The target is a HEPN AbiU2-like domain-containing protein from Pseudomonas.

Target sequence: MGELDLNGSRGYFKDLAGPAFDDFWCAYQADRPLDRRNFSLVYRRLIAACMLLNHFSDKIAAEFWPGVKKGEDRLKKLEPLIEAVSPAALLKLNACRHFSNDLKHVANKLHSFGSRPRNPGYDDPGEHDVFCFFMKYQDKADPVDLCIAAGDAFNFWRGYYSHEFRL

Starting nanobody, numbered sequentially along the chain: QVQLVESGGGLVQAGGSLRLSCAASGFTFGSIVMAWYRQAPGKEREWVAAISPSGGSTKYADSVKGRFTISRDNAKNTVYLQMNSLKPEDTAVYYCYVYYPVPYWGQGTQVTVSA

The two are predicted to dock like this:
Amino acid sequence: MGELDLNGSRGYFKDLAGPAFDDFWCAYQADRPLDRRNFSLVYRRLIAACMLLNHFSDKIAAEFWPGVKKGEDRLKKLEPLIEAVSPAALLKLNACRHFSNDLKHVANKLHSFGSRPRNPGYDDPGEHDVFCFFMKYQDKADPVDLCIAAGDAFNFWRGYYSHEFRL
Amino acid sequence: QVQLVESGGGLVQAGGSLRLSCAASGFTFGSIVMAWYRQAPGKEREWVAAISPSGGSTKYADSVKGRFTISRDNAKNTVYLQMNSLKPEDTAVYYCYVYYPVPYWGQGTQVTVSA
């Protein structure tokens, strides 16, 4: 087995953040009854995917600016670069970060839950609706669908490593 | 990079059979739903069949139920569409499709069914 390098952003993405996203996506798409146990399963995997993608963002920013000491300052440098490629992706990446940060609070009004019809074109074949998780982001009129936001955030970094764009 | 490459299309008589293949790369194939769509001349692209990551669950459009079978080989990163009892109305470009976490399409393979 090759050496696992979790200190570098590429290894972290390949061996932690990516697989965590895959676990979430598989659970999100799968046909399962809409009950409390299955809700918890999908929600826990969404949480893990978002937290690991956020930590990945911190690692890649540190690689871009090793001389900048504060992580917040590094992220402030990274955000304009992401925005130049895709303002939509930056919005989704920030939604995932806000979601992860909000999980630390005792009382949180930013989360809500629902379901959507199963789509035979892209969800696993089955009979049950699909869990949805929503967050209000900065008092905007429309809540953010966290499952879609996590997908878009993951896809942005996948595209970066596939050389679809440069930062 | 996600890549989907279809093959196995061609010209066949009504009542005949064809087997389409789609070779996939650039993602964790065994964790993802795969699907087939088709587009007949002058018509919108329509969903044909889908298969779960393990291959344990499948679903079909009403127009192909009983005639088409979707399957997958996760060791070969390949999804198949076995098409039996073909009709002229099955004539279309057939597309391999994956949604992970955005849509990706193959370039398509032409199937033509003659009377």

All structures and outcomes here are computational predictions, and none comes from an assay.

## Mutant 1: positions 32, 58 and 104

If p.Ile32Met, p.Thr58Tyr and p.Tyr104Ala are made, the nanobody is predicted to bind worse than the baseline, the best design so far, which here is the starting sequence. Binder Ile32 (CDR1) and Thr58 (CDR2) only graze target Trp25 and Pro125, respectively, whereas Tyr104 (CDR3) hydrogen-bonds to target Asn155 and Arg158. Alanine cannot make those bonds, a plausible cause, but the mutant has no reliable pose and the mutations are not tested separately.

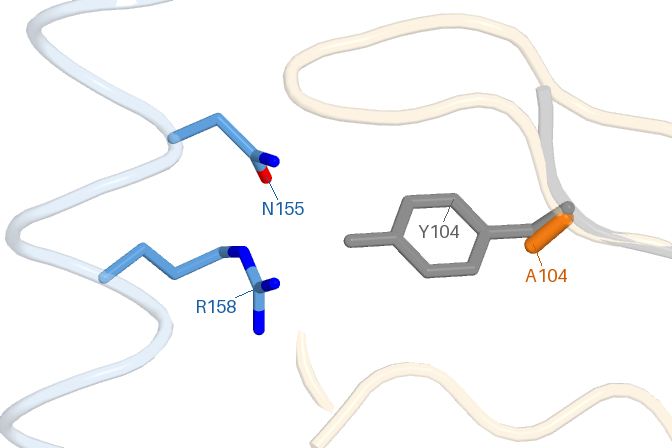
p.Tyr104Ala overlaid on the baseline pose near target Asn155 and Arg158, with the old side chain gray, the new one orange and target residues blue. Each close-up shows one of several predicted models, with close polar atoms joined by dashes; the text goes by what most predictions agree on, which may be fewer bonds.

## Mutant 2: positions 52, 99 and 101

Placed in the baseline, p.Ser52Trp, p.Tyr99Arg and p.Pro101Gln shift predicted binding unfavorably. In CDR3, Tyr99 rests against target Trp25 and Tyr122, and Pro101 nestles among target Phe21, Trp25, Gly151, Phe154 and Asn155. Ser52 (CDR2) just brushes target Asp124 and Pro125. Polar glutamine may suit proline's largely aromatic pocket poorly, though without a dependable pose any of the mutations could be responsible.

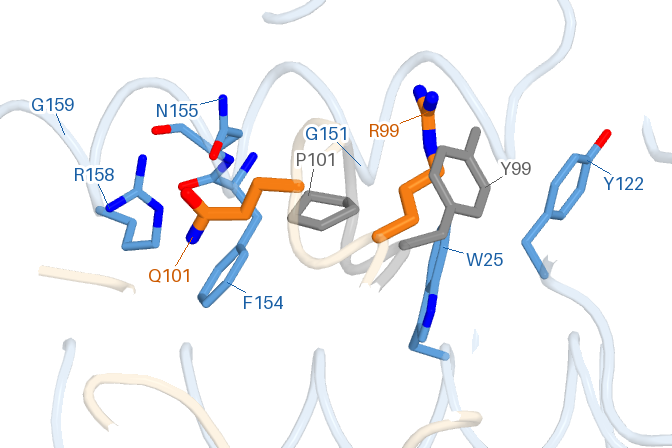
p.Tyr99Arg and p.Pro101Gln overlaid on the baseline pose near target Trp25, Tyr122, Phe154 and Asn155.

## Mutant 3: position 100

Introduced into this binder, p.Tyr100Phe is a predicted setback for binding. Tyr100 (CDR3) lies against target Phe21, Asp22, Trp25 and Phe154 and hydrogen-bonds to Asp22. Phenylalanine keeps the ring and lacks only the hydroxyl, yet the complex is no longer placed with confidence. We infer that the bond to the target's carboxylate matters.

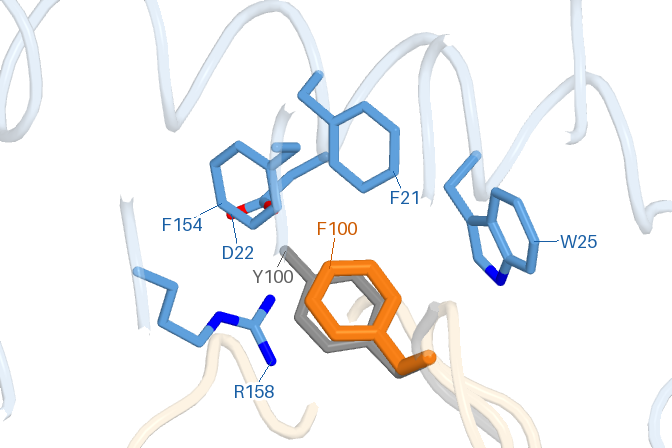
p.Tyr100Phe among target Phe21, Asp22, Trp25 and Phe154.

## Mutant 4: position 31

With p.Ser31Lys, the nanobody is expected to bind the target better. Ser31 (CDR1) makes only glancing contact with target Cys26, while the longer, positively charged lysine forms a salt bridge with target Asp23. Elsewhere, binder Lys59 gains a salt bridge with target Asp31, and binder Tyr97 settles against target Tyr122 and hydrogen-bonds to its backbone. Complementing an acidic patch probably contributes to the gain. This mutant becomes the baseline.

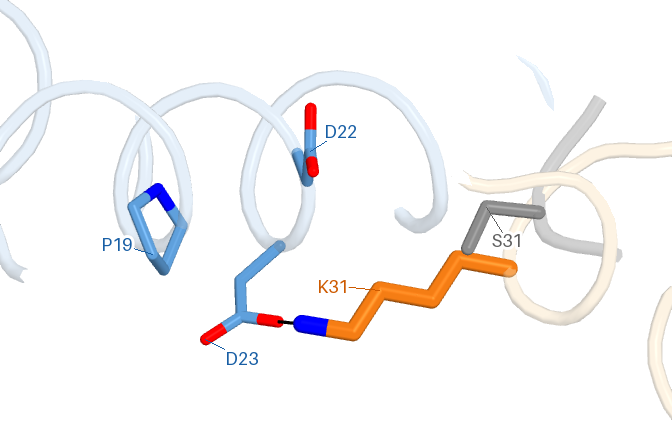
p.Ser31Lys beside target Pro19, Asp22 and Asp23.

## Mutant 5: positions 99, 103 and 104

Together, p.Tyr99Lys, p.Pro103Asp and p.Tyr104Trp shift predicted binding very favorably. All lie in CDR3. Lys99 keeps tyrosine's backbone hydrogen bond to target Trp25 and its contact with Tyr122, but gives up packing against Trp25, Gln29 and Asp123. Pro103 leans on target Tyr122, whereas Asp103 has no steady partner. Tyr104, in this baseline only loosely touching target Asn155 and Arg158, gives way to a tryptophan that packs against Arg158, an arrangement that suits a broad aromatic ring.

The pose also moves. Binder Val33 gains contact with target Asp123, and framework Trp47 meets target Pro120 and hydrogen-bonds to its backbone. Binder Trp47 and Ala50 leave target Pro125, and binder Thr28 loses its hydrogen bond to target Asp22. The gain may reflect this reseating as much as any one side chain, and all three mutations are carried forward.

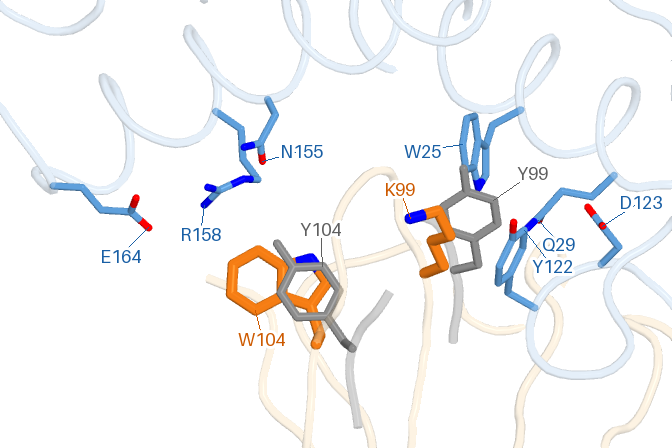
p.Tyr99Lys and p.Tyr104Trp with target Trp25, Tyr122, Asn155 and Arg158.

## Mutant 6: positions 50, 53 and 57

In CDR2, the combination of p.Ala50Val, p.Pro53Lys and p.Ser57Phe is a setback for modelled binding. Val50 packs against target Pro120, which alanine hardly reaches. Lys53 turns proline's faint contact with target Asp124 into a salt bridge and a backbone hydrogen bond, and also meets target Cys26. Phe57 lies on target Pro125, as serine does. Binder Val33 gains target Tyr122, while binder Lys59 loses target Pro125. These mostly richer contacts do not explain the decline, so a new salt bridge is no guarantee of progress.

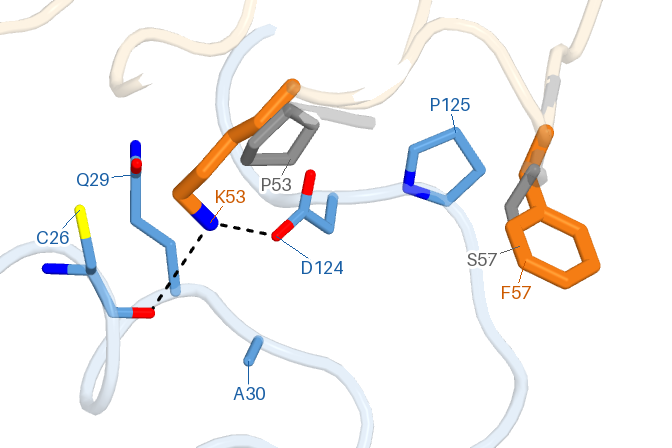
p.Pro53Lys and p.Ser57Phe near target Cys26, Asp124 and Pro125.

## Mutant 7: position 100

If p.Tyr100Leu is made, the binder is predicted to bind far worse. In this baseline, Tyr100 hydrogen-bonds to target Asp22 and packs against Asp22 and Phe154. Leucine offers neither hydroxyl nor ring, and no trustworthy pose emerges. As with phenylalanine, hydrophobic character alone appears insufficient.

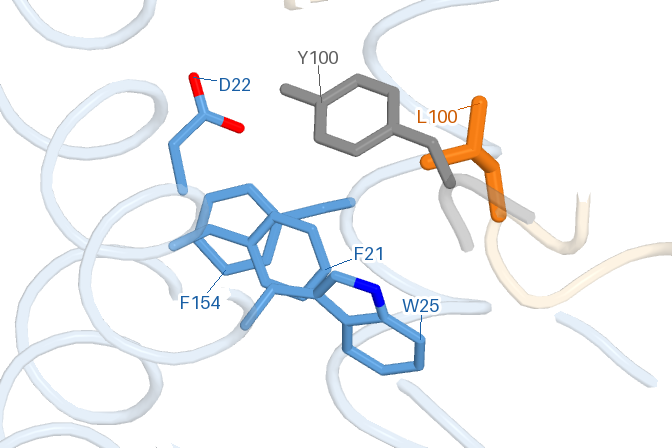
p.Tyr100Leu among target Phe21, Asp22, Trp25 and Phe154.

## Mutant 8: positions 32, 57 and 100

When placed in the baseline, p.Ile32Leu, p.Ser57Tyr and p.Tyr100Ile move predicted binding sharply downward. Binder Ile32 scarcely meets target Trp25, and Ser57 sits against target Pro125; the mutant's pose is too uncertain to assign new contacts. Isoleucine cannot replace the hydrogen bond from Tyr100 to target Asp22, which fits the earlier results there, although the other mutations may contribute.

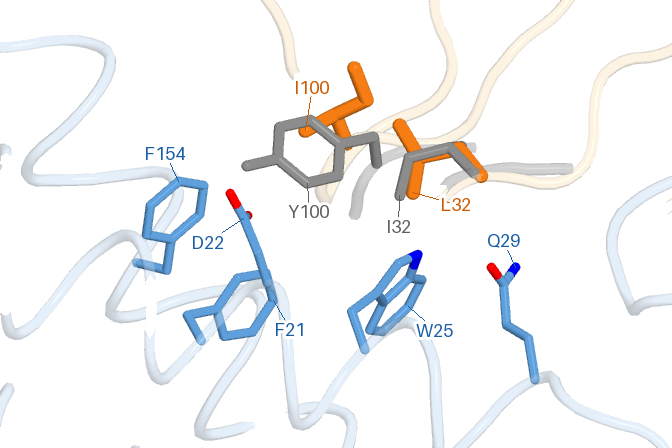
p.Tyr100Ile and p.Ile32Leu overlaid on the baseline pose near target Asp22, Trp25 and Phe154.

## Mutant 9: position 57

On its own, p.Ser57Trp is a large setback for predicted binding. Serine and tryptophan both pack against target Pro125, so the contacts do not account for the loss. Since the mutants carrying Phe57 and Tyr57 also fare worse, this CDR2 position may tolerate bulky rings poorly, but only tryptophan is tested alone.

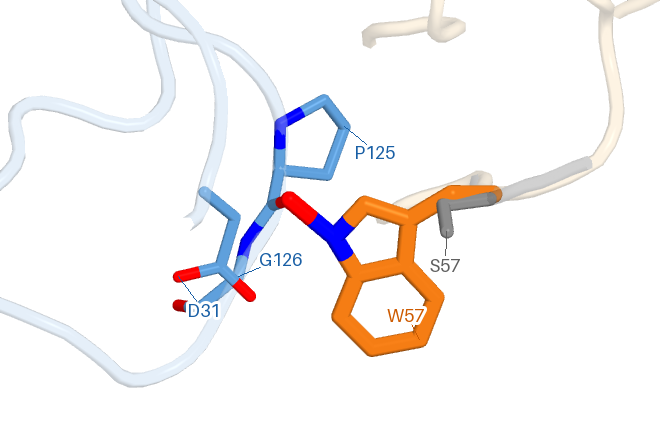
p.Ser57Trp near target Asp31, Pro125 and Gly126.

## Mutant 10: positions 50 and 101

With p.Ala50Ile and p.Pro101Thr, the nanobody is expected to bind much worse. Binder Ala50 only skims target Pro120 and Pro125, while isoleucine reaches Gly121, Tyr122 and Pro125. Binder Thr101 retains proline's contacts with target Phe21 and Gly151 but loses Trp25, Phe154 and Asn155. A poorly filled pocket is a likely explanation, though crowding by Ile50 cannot be excluded.

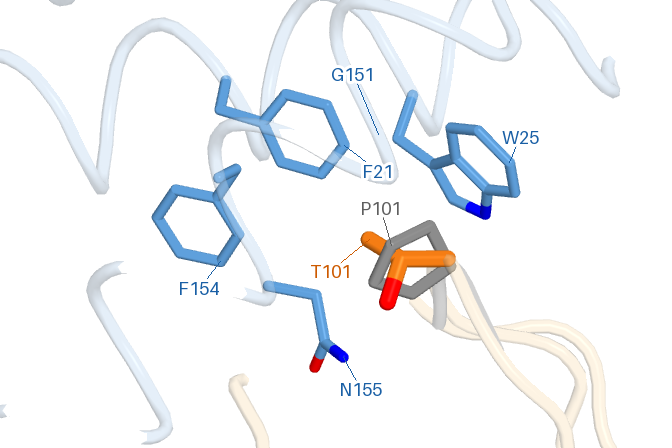
p.Pro101Thr among target Phe21, Trp25, Gly151, Phe154 and Asn155.

## Mutant 11: position 101

Placed alone in the baseline, p.Pro101Asn shifts computed binding very unfavorably, and no reliable pose remains. Proline presents a compact, nonpolar ring to target Phe21, Trp25 and Phe154 while restraining the CDR3 backbone. Asparagine is polar and more flexible, so it plausibly sacrifices both packing and loop shape.

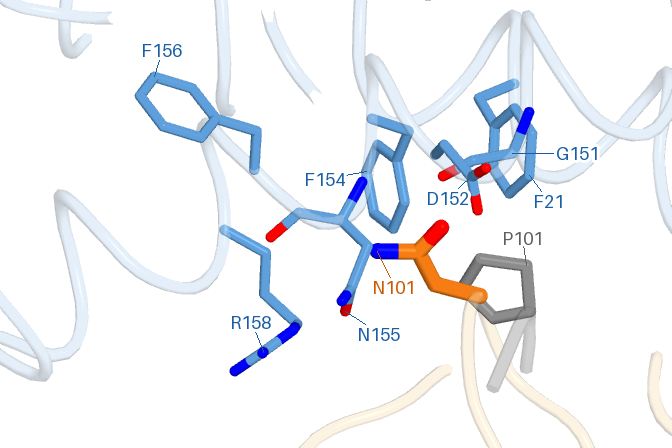
p.Pro101Asn overlaid on the baseline pose near target Phe21, Gly151, Phe154 and Asn155.

## Mutant 12: position 102

Introduced into this binder, p.Val102Arg is roughly neutral for predicted binding. Arginine keeps valine's contact with target Asn155 but brings a positive charge close to target Arg158. Its flexible side chain may limit the repulsion. The baseline retains Val102.

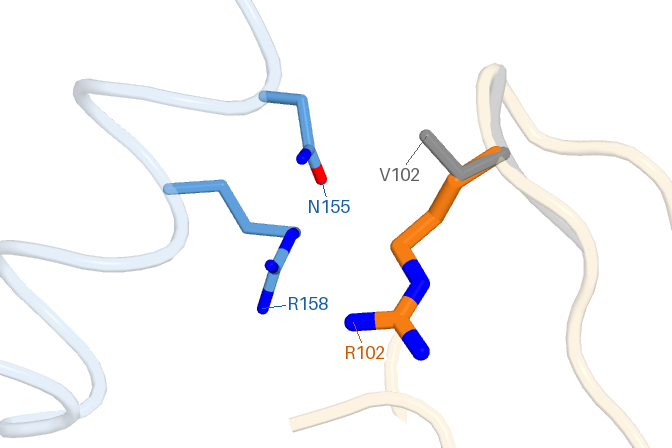
p.Val102Arg beside target Asn155 and Arg158.

## Mutant 13: position 101

If p.Pro101Leu is made, the model expects far worse binding. Leucine is nonpolar, as would seem to suit target Phe21, Trp25 and Phe154, yet the pose becomes uncertain. Taken with the glutamine, threonine and asparagine mutants, this suggests that the site depends on proline's shape or backbone restraint.

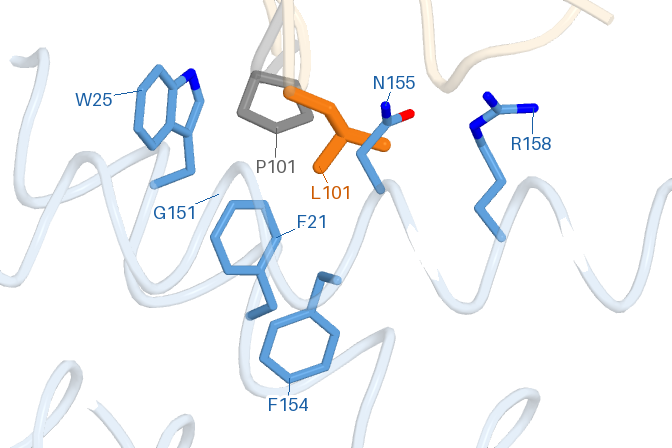
p.Pro101Leu among target Phe21, Trp25, Gly151, Phe154 and Asn155.

## Mutant 14: position 51

Added to the baseline, p.Ile51Phe lowers predicted binding steeply. Ile51 (CDR2) has only marginal contact with target Pro125, and the mutant yields no dependable pose, so the contacts explain little. This residue usually points into a nanobody's core, where a larger ring might distort CDR2.

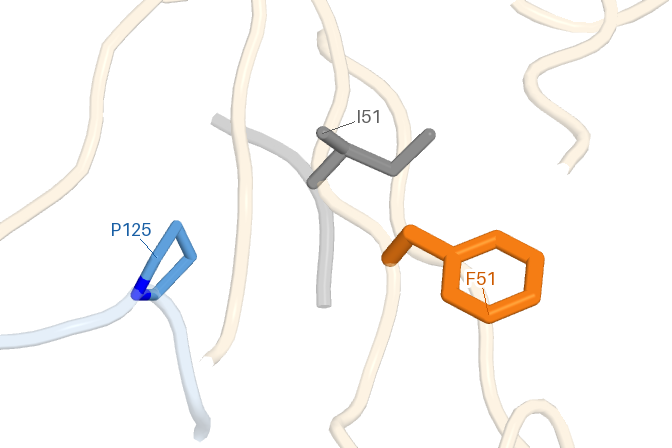
p.Ile51Phe near target Pro125.

## Mutant 15: positions 32 and 52

Introduced together, p.Ile32Val and p.Ser52Gly are a predicted improvement for binding. Binder Val32 lacks even isoleucine's light contact with target Trp25, and Gly52, like serine, only brushes target Asp124 and Pro125. The gains appear elsewhere: binder Thr28 recovers its hydrogen bond to target Asp22, Val33 packs against target Tyr122, and Ser57 hydrogen-bonds to target Asp124. Smaller side chains may let their neighbors settle, though neither mutation can be credited alone. Both are kept.

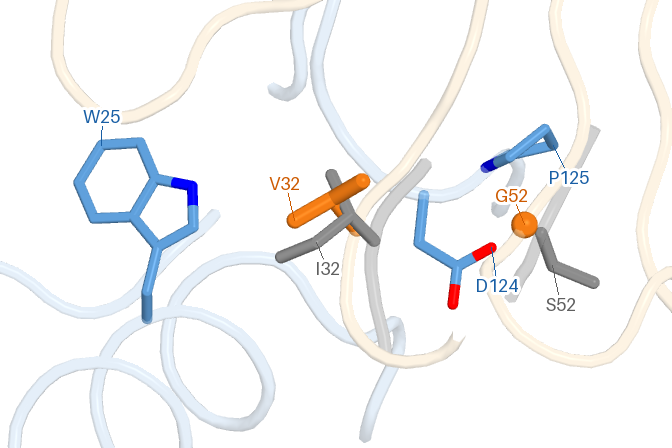
p.Ser52Gly and p.Ile32Val near target Trp25, Asp124 and Pro125.

## What this target asks of a binder

The best design is mutant 15, which carries p.Ser31Lys, p.Ile32Val, p.Ser52Gly, p.Tyr99Lys, p.Pro103Asp and p.Tyr104Trp. It has a confidently modelled interface and is predicted to bind far better than the starting nanobody.

Final sequence: QVQLVESGGGLVQAGGSLRLSCAASGFTFGKVVMAWYRQAPGKEREWVAAIGPSGGSTKYADSVKGRFTISRDNAKNTVYLQMNSLKPEDTAVYYCYVKYPVDWWGQGTQVTVSA

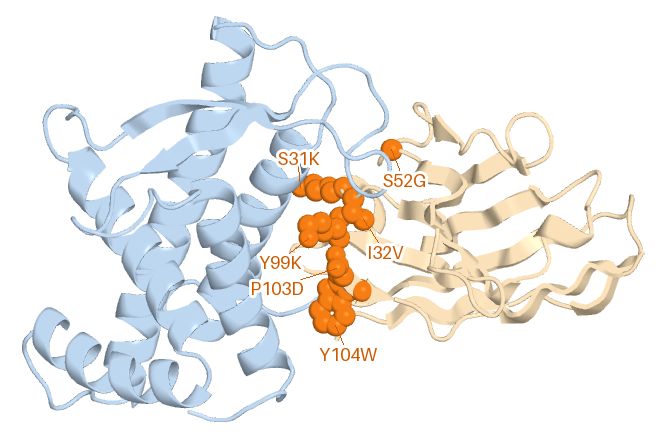
The final complex, with the target pale blue, the binder pale orange and side chains that differ from the start as orange spheres.

Against the target's helices, the predictions favor binder Tyr100, whose hydroxyl can reach target Asp22, and Pro101, seated among target Phe21, Trp25, Gly151, Phe154 and Asn155. They also favor a positive lysine at binder position 31, facing target Asp23, with Thr28 bonding to Asp22 nearby. Binder Lys99, Asp103 and Trp104 are supported as a set, with the tryptophan against target Arg158, while position 102 accepts valine or arginine.

The target loop from Pro120 to Pro125 is held by binder Val33, Tyr37, Trp47, Ser57, Lys59, Tyr97 and Lys99. Here the predictions favor a small, polar residue at binder position 57 and the compact pairing of Val32 with Gly52. They argue against replacing Tyr100 or Pro101 and against adding bulk to CDR2, particularly at positions 51 and 57.